The target is tyrosyl-tRNA synthetase cluster 1 from Catellicoccus marimammalium, possibly a single domain of it.

Target sequence: MFKGEVEKLSKEEIDDVFAHEDHVSISNSLVNIVDLLVNTGIEPSKRQAREDIENGAIYINGRRNTDVNSVINPNDNYDGEYLIIRKGKKKYYIAKIIK

Starting antibody Fv, numbered sequentially along each chain: VH: QVQLQESGAELVRPGASVKLSCKASGYIFTVFYINWVKQRPGQGLEWIGNISFDDGDTNYNQKFKDKATLTVDKSSNTAYIQLSSPTSEDSAVYYCTRPRLGSDYWGQGTTLTVSA VL: DIQLTQSPALMSASPGEKVTMTCSASSSASPSYWYQQKPRSSPKPWIYLLYPGFSGVPARFSGSGSGTSYSLTISSMEAEDAATYYCQQLDDLPLTFGGGTKLELK

Predicted structure:
């Protein structure tokens, strides 16, 4: 996987990644960050998700998110087509938004 | 479409180690956790553990720590559960599952019968 | 480990009746996830209280609750609703399910 700052890729560059990489599909509805991480399988439990968020390991579309009560709007970036999640330094997840 | 395809039914003798598989197809994600769930006939659901395709990070229910070994093969997108020294208590349906935000992925279940 | 207690273990309802079943956690957990299972079938995800947009579940089903106590409600029982319903918590490992509520048509 690309090790640079995946969050800085243009939508066109992400389209190219999508052609050849794994992804998860999520709805375009607002979702709590803890639920997002657990119910996509990125985190094994809500407790682990909360710990990783509070420890500053979670980035949503390149922005660090340390508030476990955050509500994520999937439509905020990439014309509402993608959501990029990073866990720590190296683990990137690209979710495709479905209507 | 994402699908979890589990291996076929198994009939084994007590003590004969058995390995069940769960192949992910479609746009399944090698960086996510896959869960294993046991259901004995007429009984409820028990979580055995989960494993990450990305790095093999594994979490076990303590009840199954000495019974089950979870592994993954990233090249074939397949998760495995190996049951050591099976007894009649291990006769059950074994499901593999992925969390369901946006879509639901439960395998069809694999029936294991351990003959007395 | 977090224990989930479902009540009642067994219940019956006639067509048109309102059905309510509950799931309580032994400690800090929100067992807001529900599955429906019919005989010889895998469980099906059914109610996700806090995730809007999930589809495929009849509108007569709803989930409610807060803290450690959650309920699944069927506003008007239909024959196809006869099944066993399980709650689940995803708060802590080991992940756990409730013991189930078997709902029979009367």
């Amino acid at each position: 996987m690309f090790k640079g700052e995946v969050e800085k890729l243009s939508k066109e560059e992400i389209d190219d990644v999508f052609a050849h990489e794994d992804h998860v599909s999520i709805s375009n509805s607002l979702v709590n960050i803890v639920d997002l991480l657990v119910n996509t399988g990125i985190e094994p439990s809500k407790r682990q998700a909360r710990e990783d968020i509070e420890n500053g390991a979670i980035y949503i579309n390149g922005r660090r998110n340390t508030d476990v009560n955050s509500v994520i709007n999937p439509n905020d970036n990439y014309d509402g087509e993608y959501l990029i999640i990073r866990k720590g330094k190296k683990k990137y997840y690209i979710a495709k938004i479905i209507k | 479409q994402v699908q979890l395809q589990e291996s076929g039914a198994e009939l084994v003798r007590p003590g004969a180690s058995v390995k069940l598989s769960c192949k992910a197809s479609g746009y399944i994600f090698t960086v996510f956790y896959i869960n294993w769930v046991k259901q004995r006939p007429g009984q409820g659901l028990e979580w055995i553990g989960n494993i990450s395709f990305d790095d093999g990070d594994t979490n076990y229910n303590q009840k199954f720590k000495d019974k089950a070994t979870l592994t993954v093969d990233k090249s074939s997108n397949t998760a495995y559960i190996q049951l050591s020294s099976p007894t009649s208590e291990d006769s059950a349906v074994y499901y593999c599952t992925r969390p369901r935000l946006g879509s639901d992925y439960w395998g069809q279940g694999t029936t294991l019968t351990v003959s007395a | 480990d977090i224990q989930l207690t479902q009540s009642p273990a067994l219940m019956s309802a006639s067509p048109g009746e309102k059905v309510t079943m509950t799931c309580s956690a032994s400690s800090s957990a929100s067992p807001s996830y529900w599955y429906q299972q019919k005989p010889r079938s895998s469980p099906k995800p059914w109610i996700y209280l806090l995730y809007p947009g999930f589809s495929g579940v009849p509108a007569r089903f709803s989930g409610s609750g807060s803290g450690t106590s959650y309920s699944l409600t069927i506003s008007s029982m239909e024959a196809e609703d006869a099944a066993t319903y399980y709650c689940q918590q995803l708060d802590d490992l080991p992940l756990t399910f409730g013991g189930g509520t078997k709902l029979e048509l009367k």

The structures and binding effects described here, however plausible, are computed predictions and have not been measured.

The first variant combines VL Y51V and P52S in CDR-L2, and predicted binding is essentially unchanged. VL Y51 hydrogen-bonds to target S27 and rests against target V31, whereas valine makes no lasting contact, and neither residue at VL 52 engages the target. The contacts do not explain why this loss costs nothing. The starting design is kept.

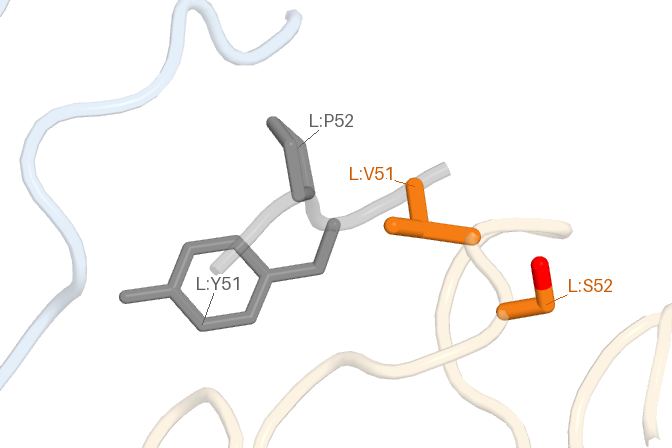
VL Y51V and P52S, with the old binder overlaid on the new pose, old side chains gray and new ones orange; target residues, blue in close-ups, are too distant to appear here. Here and below, any dashes link polar atoms that lie close in one sampled model; the description keeps to bonds found in a majority of the models.

VH Y27F, in CDR-H1, is predicted to boost binding. The tyrosine only grazes target H23, and the phenylalanine grazes both D22 and H23. Nearby, VH F32 gains contact with target D22, and VH R98 hydrogen-bonds to the backbone of target H23. Removing the hydroxyl may let the binder settle closer to this target loop. This variant becomes the best design so far.

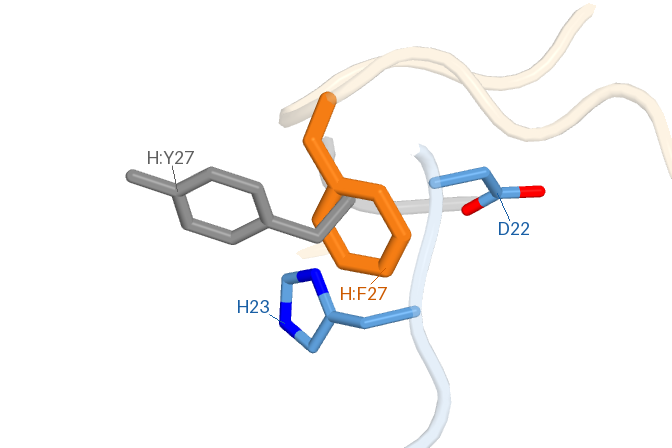
VH Y27F beside target D22 and H23.

With VH F27L and VL L50P together, the design comes out ahead in the prediction. VH L27 brushes target E21, D22 and V24, while VL P50, like the leucine before it, only skims target D35. VH R98 loses its bond to target H23, but the framework residue VL Y48 now lies against target D35 and hydrogen-bonds to N39. That closer fit to the target helix may account for the gain, though neither edit can be credited alone. Both are carried forward.

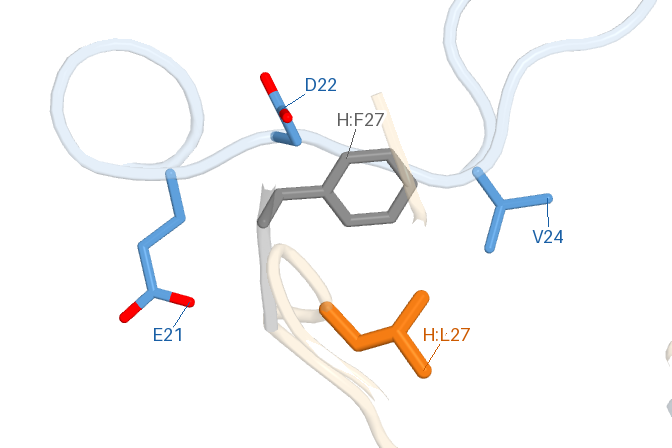
VH F27L near target E21, D22 and V24, with the old binder overlaid on the new pose.

VH R98Y, in CDR-H3, leaves predicted binding about level. The arginine is only in glancing contact with target V24, and the tyrosine is just as loosely placed by target T40. Neither seems to contribute much in this pose, and the arginine stays.

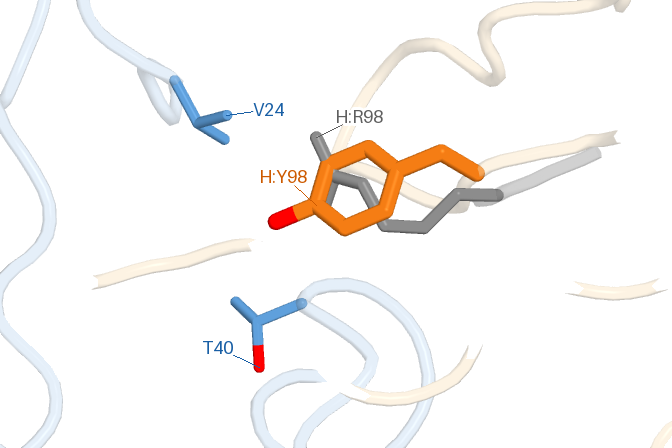
VH R98Y with target V24 and T40.

VL Y33T, in CDR-L1, also makes no real difference to the prediction. The tyrosine has only a faint contact with target N39, and threonine has no steady one. VH P99 loses contact with target N39, while VH I28, F32 and R98 gain contacts at target H20 and H23. These shifts may offset one another. The edit is not kept.

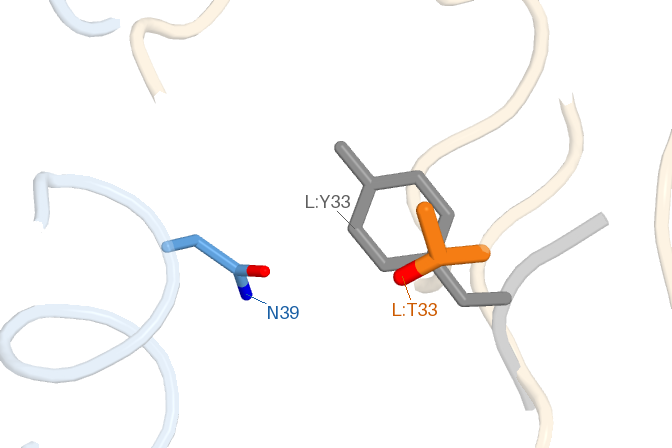
VL Y33T near target N39.

Pairing VH S52N with VH R100G gives a better predicted binder. VH 52, in CDR-H2, has no stable target contact before or after. VH 100 hydrogen-bonds to target N39 from backbone to backbone, so glycine keeps the bond without needing a side chain. Elsewhere, VL Y48 gains a hydrogen bond to target K46, and VH D54 loses contact with target K91. Dropping a bulky, charged side chain may help CDR-H3 settle, although the two edits are not separated. This is now the best design so far.

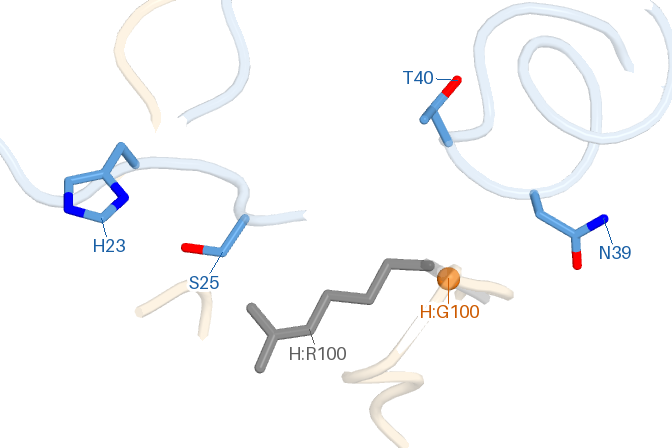
VH R100G among target H23, S25, N39 and T40.

The combination of VH L101Y and VL Y51S is predicted to diminish binding. At VH 101, leucine sits against target V31, L36 and N39; tyrosine gives up V31 but adds I26 and T40. VL Y51 by now touches target V31 and D35 and hydrogen-bonds to D35 and the N32 backbone, all of which serine loses. VL Y48 also loses its bond to target K46, while VH contacts with target D22 increase. VL Y51 is more engaged than when valine was tolerated there, so its removal is a plausible cause. Neither edit is retained.

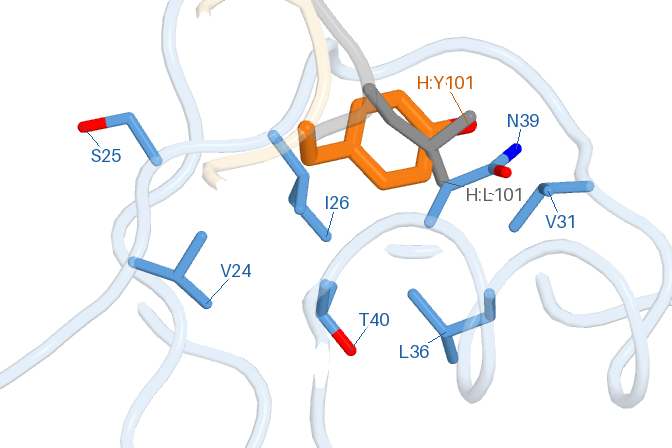
VH L101Y with target I26, V31, L36, N39 and T40.

VH L27Q with VL D92W comes out about even in the prediction. The glutamine leans on target V24, which leucine only brushed. In CDR-L3, tryptophan keeps the aspartate's contact with target R47 but cannot form its salt bridge. Either that bridge matters little or the new packing makes up for it. The best design so far stands.

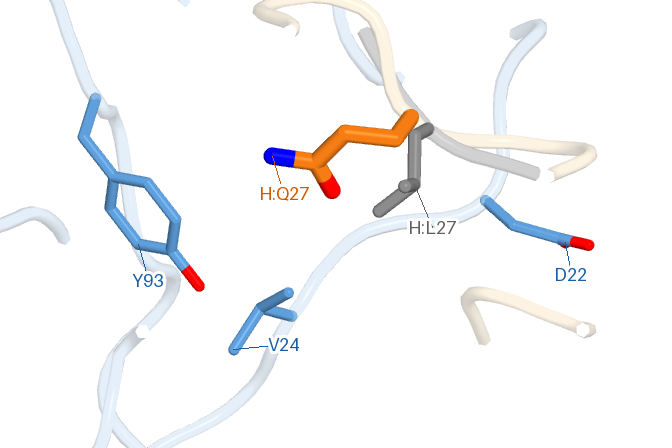
VH L27Q near target D22, V24 and Y93.

VH Y33V plus VL L90F yields a poorer predicted binder. The ring of VH Y33 lies along target I42, E43 and P44, whereas the shorter valine reaches only G41, keeping the backbone hydrogen bond there. VL F90 preserves the leucine's contact with target V38 and its backbone bond to K46. VL Y48 loses its bond to target K46, and new contacts with target V17 and N39 evidently do not compensate. Uncovering the target loop seems the likelier cost, and both edits are dropped.

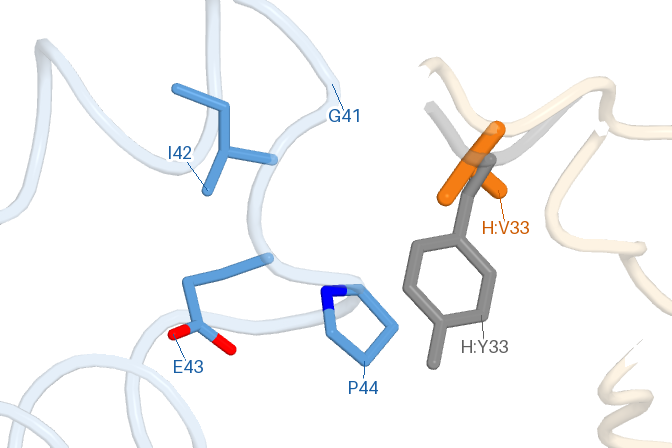
VH Y33V against target G41, I42, E43 and P44.

A variant carrying VH L27F, VH L101W and VL G53D is predicted to boost binding. VH F27 now rests firmly on target D22 and H23, where leucine made only light contacts. VH W101 keeps target V31 and N39, trades L36 for I26 and D35, and makes a backbone hydrogen bond to N39. VL 53 has no steady contact either way. Target D22 also gains contact with VH F32 and a salt bridge with VH R98, which again bonds to the target H23 backbone. The broad indole plausibly suits the partly hydrophobic patch between strand and helix, but the credit belongs to the set. All three edits enter the best design so far.

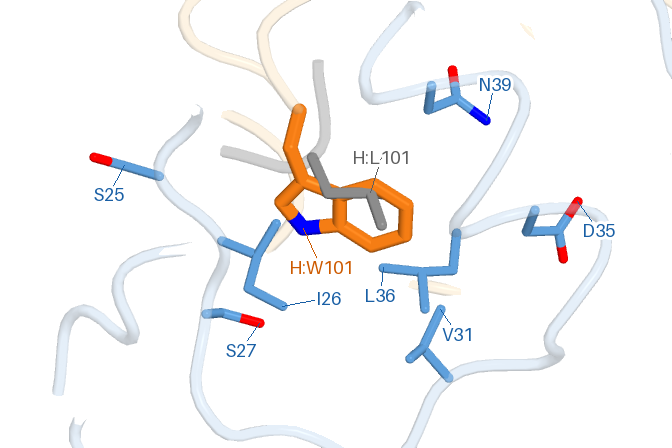
VH L101W with target I26, V31, D35, L36 and N39.

VL D91Y, in CDR-L3, comes out behind in the prediction. The aspartate forms a salt bridge with target K46 and a backbone hydrogen bond with R47. Tyrosine makes backbone bonds to both, but has no charge to pair with the lysine. VL Y48 also lets go of target D35, and VH P99 of target T40. Since this edit stands alone, it suggests that this basic part of the target favors an acid here. The aspartate stays.

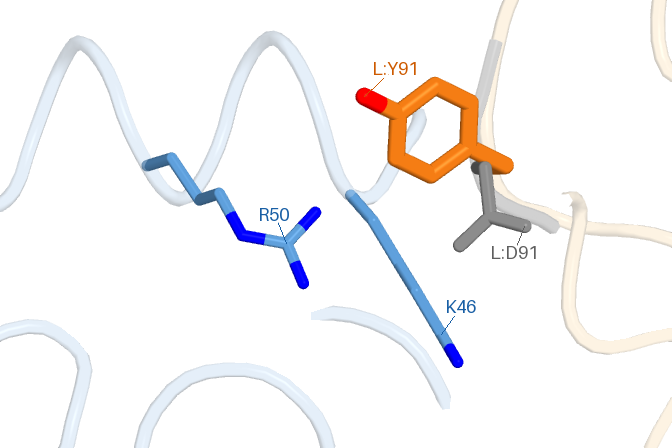
VL D91Y near target K46 and R50.

Together, VH G100S, VL Y48S and VL D91V are predicted to diminish binding. VH 100 remains only loosely in touch with the target. VL Y48 hydrogen-bonds to target D35, N39 and K46 and presses against the first two, but serine retains just the bond to N39. VL V91 touches target K46 and keeps backbone bonding, yet loses the salt bridge. Either VL edit could explain the decline, and none of the three is kept.

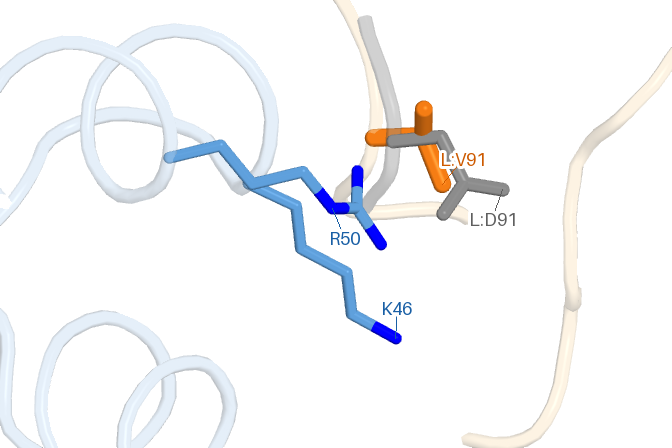
VL D91V near target K46 and R50.

VH F27N with VH Y33S makes a poorer predicted binder. The asparagine replaces ring contacts at target D22 and H23 with a backbone hydrogen bond to D22. The serine bonds to the target G41 backbone but leaves I42, E43 and P44. VH T30 and F32 also lose their hold on target D22, and F32 on H23. Small polar residues apparently cannot replace both aromatic surfaces, so the rings remain.

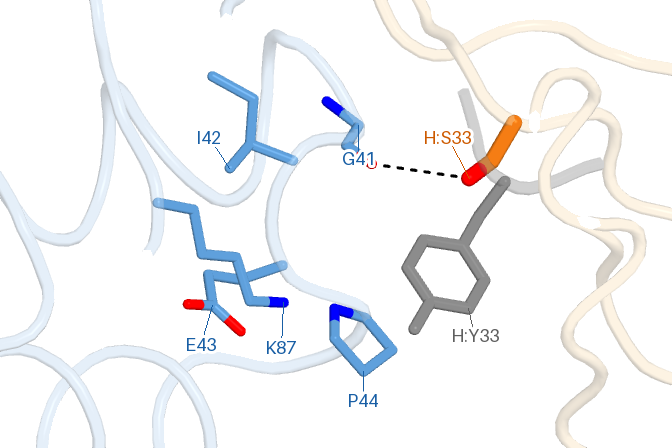
VH Y33S with target G41, I42, E43, P44 and K87.

With VL Y33F, F54V and L90D, the design comes out behind in the prediction. VL F33 sits more closely on target N39 than tyrosine did, while VL V54 loses the phenylalanine's contact with that residue. VL D90 keeps target V38 and the backbone bond to K46, exchanging packing against K46 for a salt bridge. Meanwhile VH P99 loses target N39 and T40, and VH F32 loses target I42. The added charge pair may not repay the looser fit. These edits are set aside.

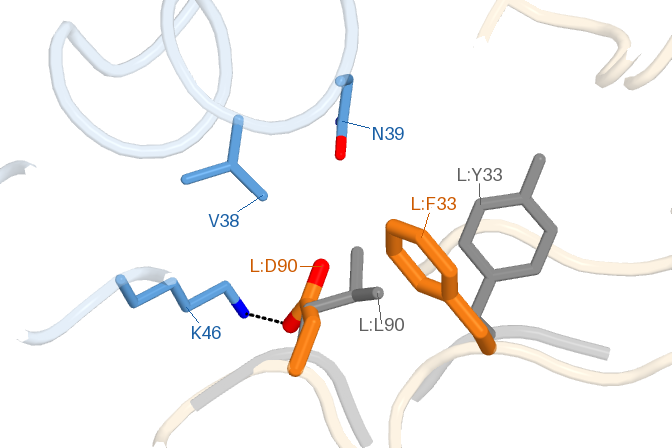
VL L90D and Y33F around target V38, N39 and K46.

VH F27Y combined with VH Y33S is predicted to diminish binding. VH Y27 keeps target D22 but loses H23, and the serine again holds only the target G41 backbone. VH T30 and F32 lose contact with target D22, and F32 with G41. Every variant that shrinks VH Y33 fares worse, which points to its ring, although each carries another edit too. The best design so far is unchanged.

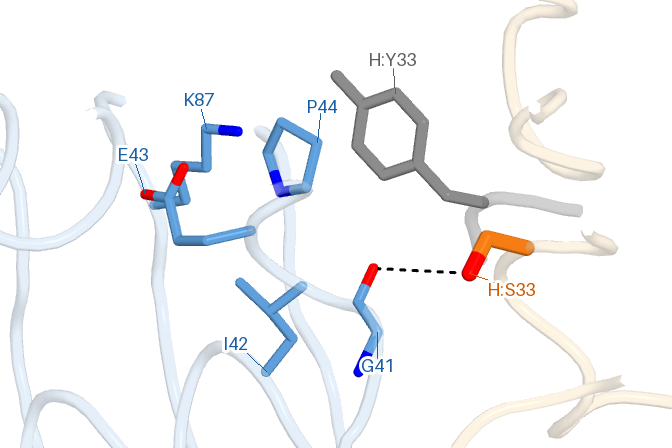
VH Y33S beside target G41, I42, E43, P44 and K87.

VL Y48R gives a poorer predicted binder. Arginine touches target N39 but makes none of the tyrosine's hydrogen bonds to D35, N39 and K46. VL Y33 moves onto target N39, while VL F54 loses that contact and VH W101 loses its backbone bond there. A neutral hydroxyl can both donate and accept hydrogen bonds, which probably suits a site flanked by an acid and a base better than a positive charge does. The tyrosine stays.

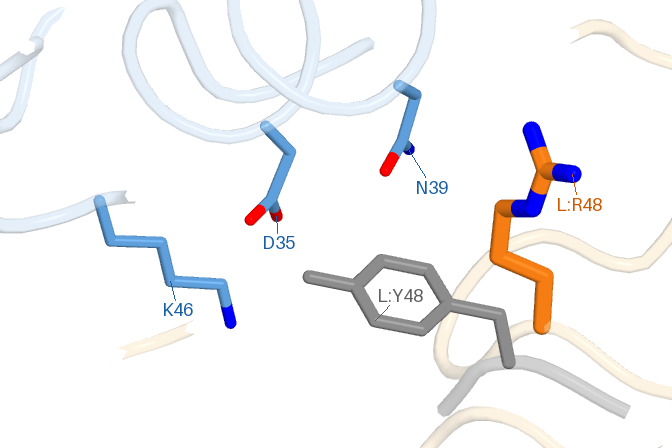
VL Y48R with target D35, N39 and K46.

The best design overall carries VH Y27F, S52N, R100G and L101W with VL L50P and G53D. It is a far better predicted binder than the starting design, and its interface is modelled with confidence.

Final sequence: VH: QVQLQESGAELVRPGASVKLSCKASGFIFTVFYINWVKQRPGQGLEWIGNINFDDGDTNYNQKFKDKATLTVDKSSNTAYIQLSSPTSEDSAVYYCTRPGWGSDYWGQGTTLTVSA VL: DIQLTQSPALMSASPGEKVTMTCSASSSASPSYWYQQKPRSSPKPWIYLPYPDFSGVPARFSGSGSGTSYSLTISSMEAEDAATYYCQQLDDLPLTFGGGTKLELK

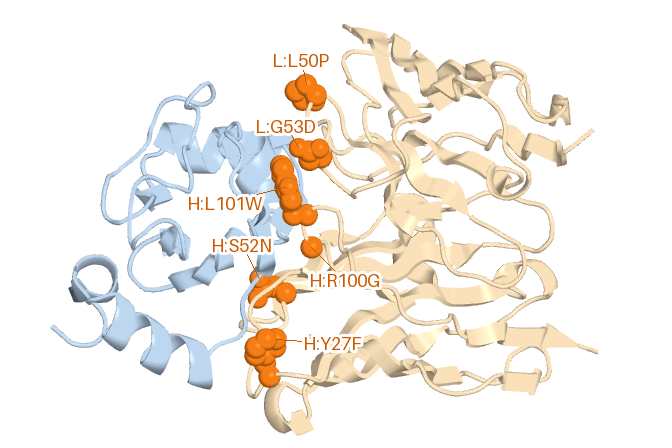
The final complex, with the target pale blue, the binder pale orange and side chains that differ from the start shown as orange spheres.

The predictions favor a binder that surrounds target D35 and N39 with aromatic side chains: tryptophan at VH 101, reaching across to target I26 and V31, and hydrogen-bonding tyrosines at VL 48 and 51, with VL F54 and VH P99 alongside. They also favor rings at VH 32 and 33 to cover the target loop from G41 to P44. At VH 27, by target D22 and H23, phenylalanine is preferred to tyrosine, though leucine and glutamine are tolerated in some backgrounds. Glycine suffices at VH 100.

Among the charged contacts, the predictions most clearly favor aspartate at VL 91, opposite target K46. The salt bridges from VL D92 to target R47, VH D55 to target K91 and VH R98 to target D22 are present, but their value is less certain. The changes to avoid are removing the acid at VL 91, replacing the tyrosine at VL 48 and, on evidence from combined edits, shrinking VH Y33 or a well-engaged VL Y51.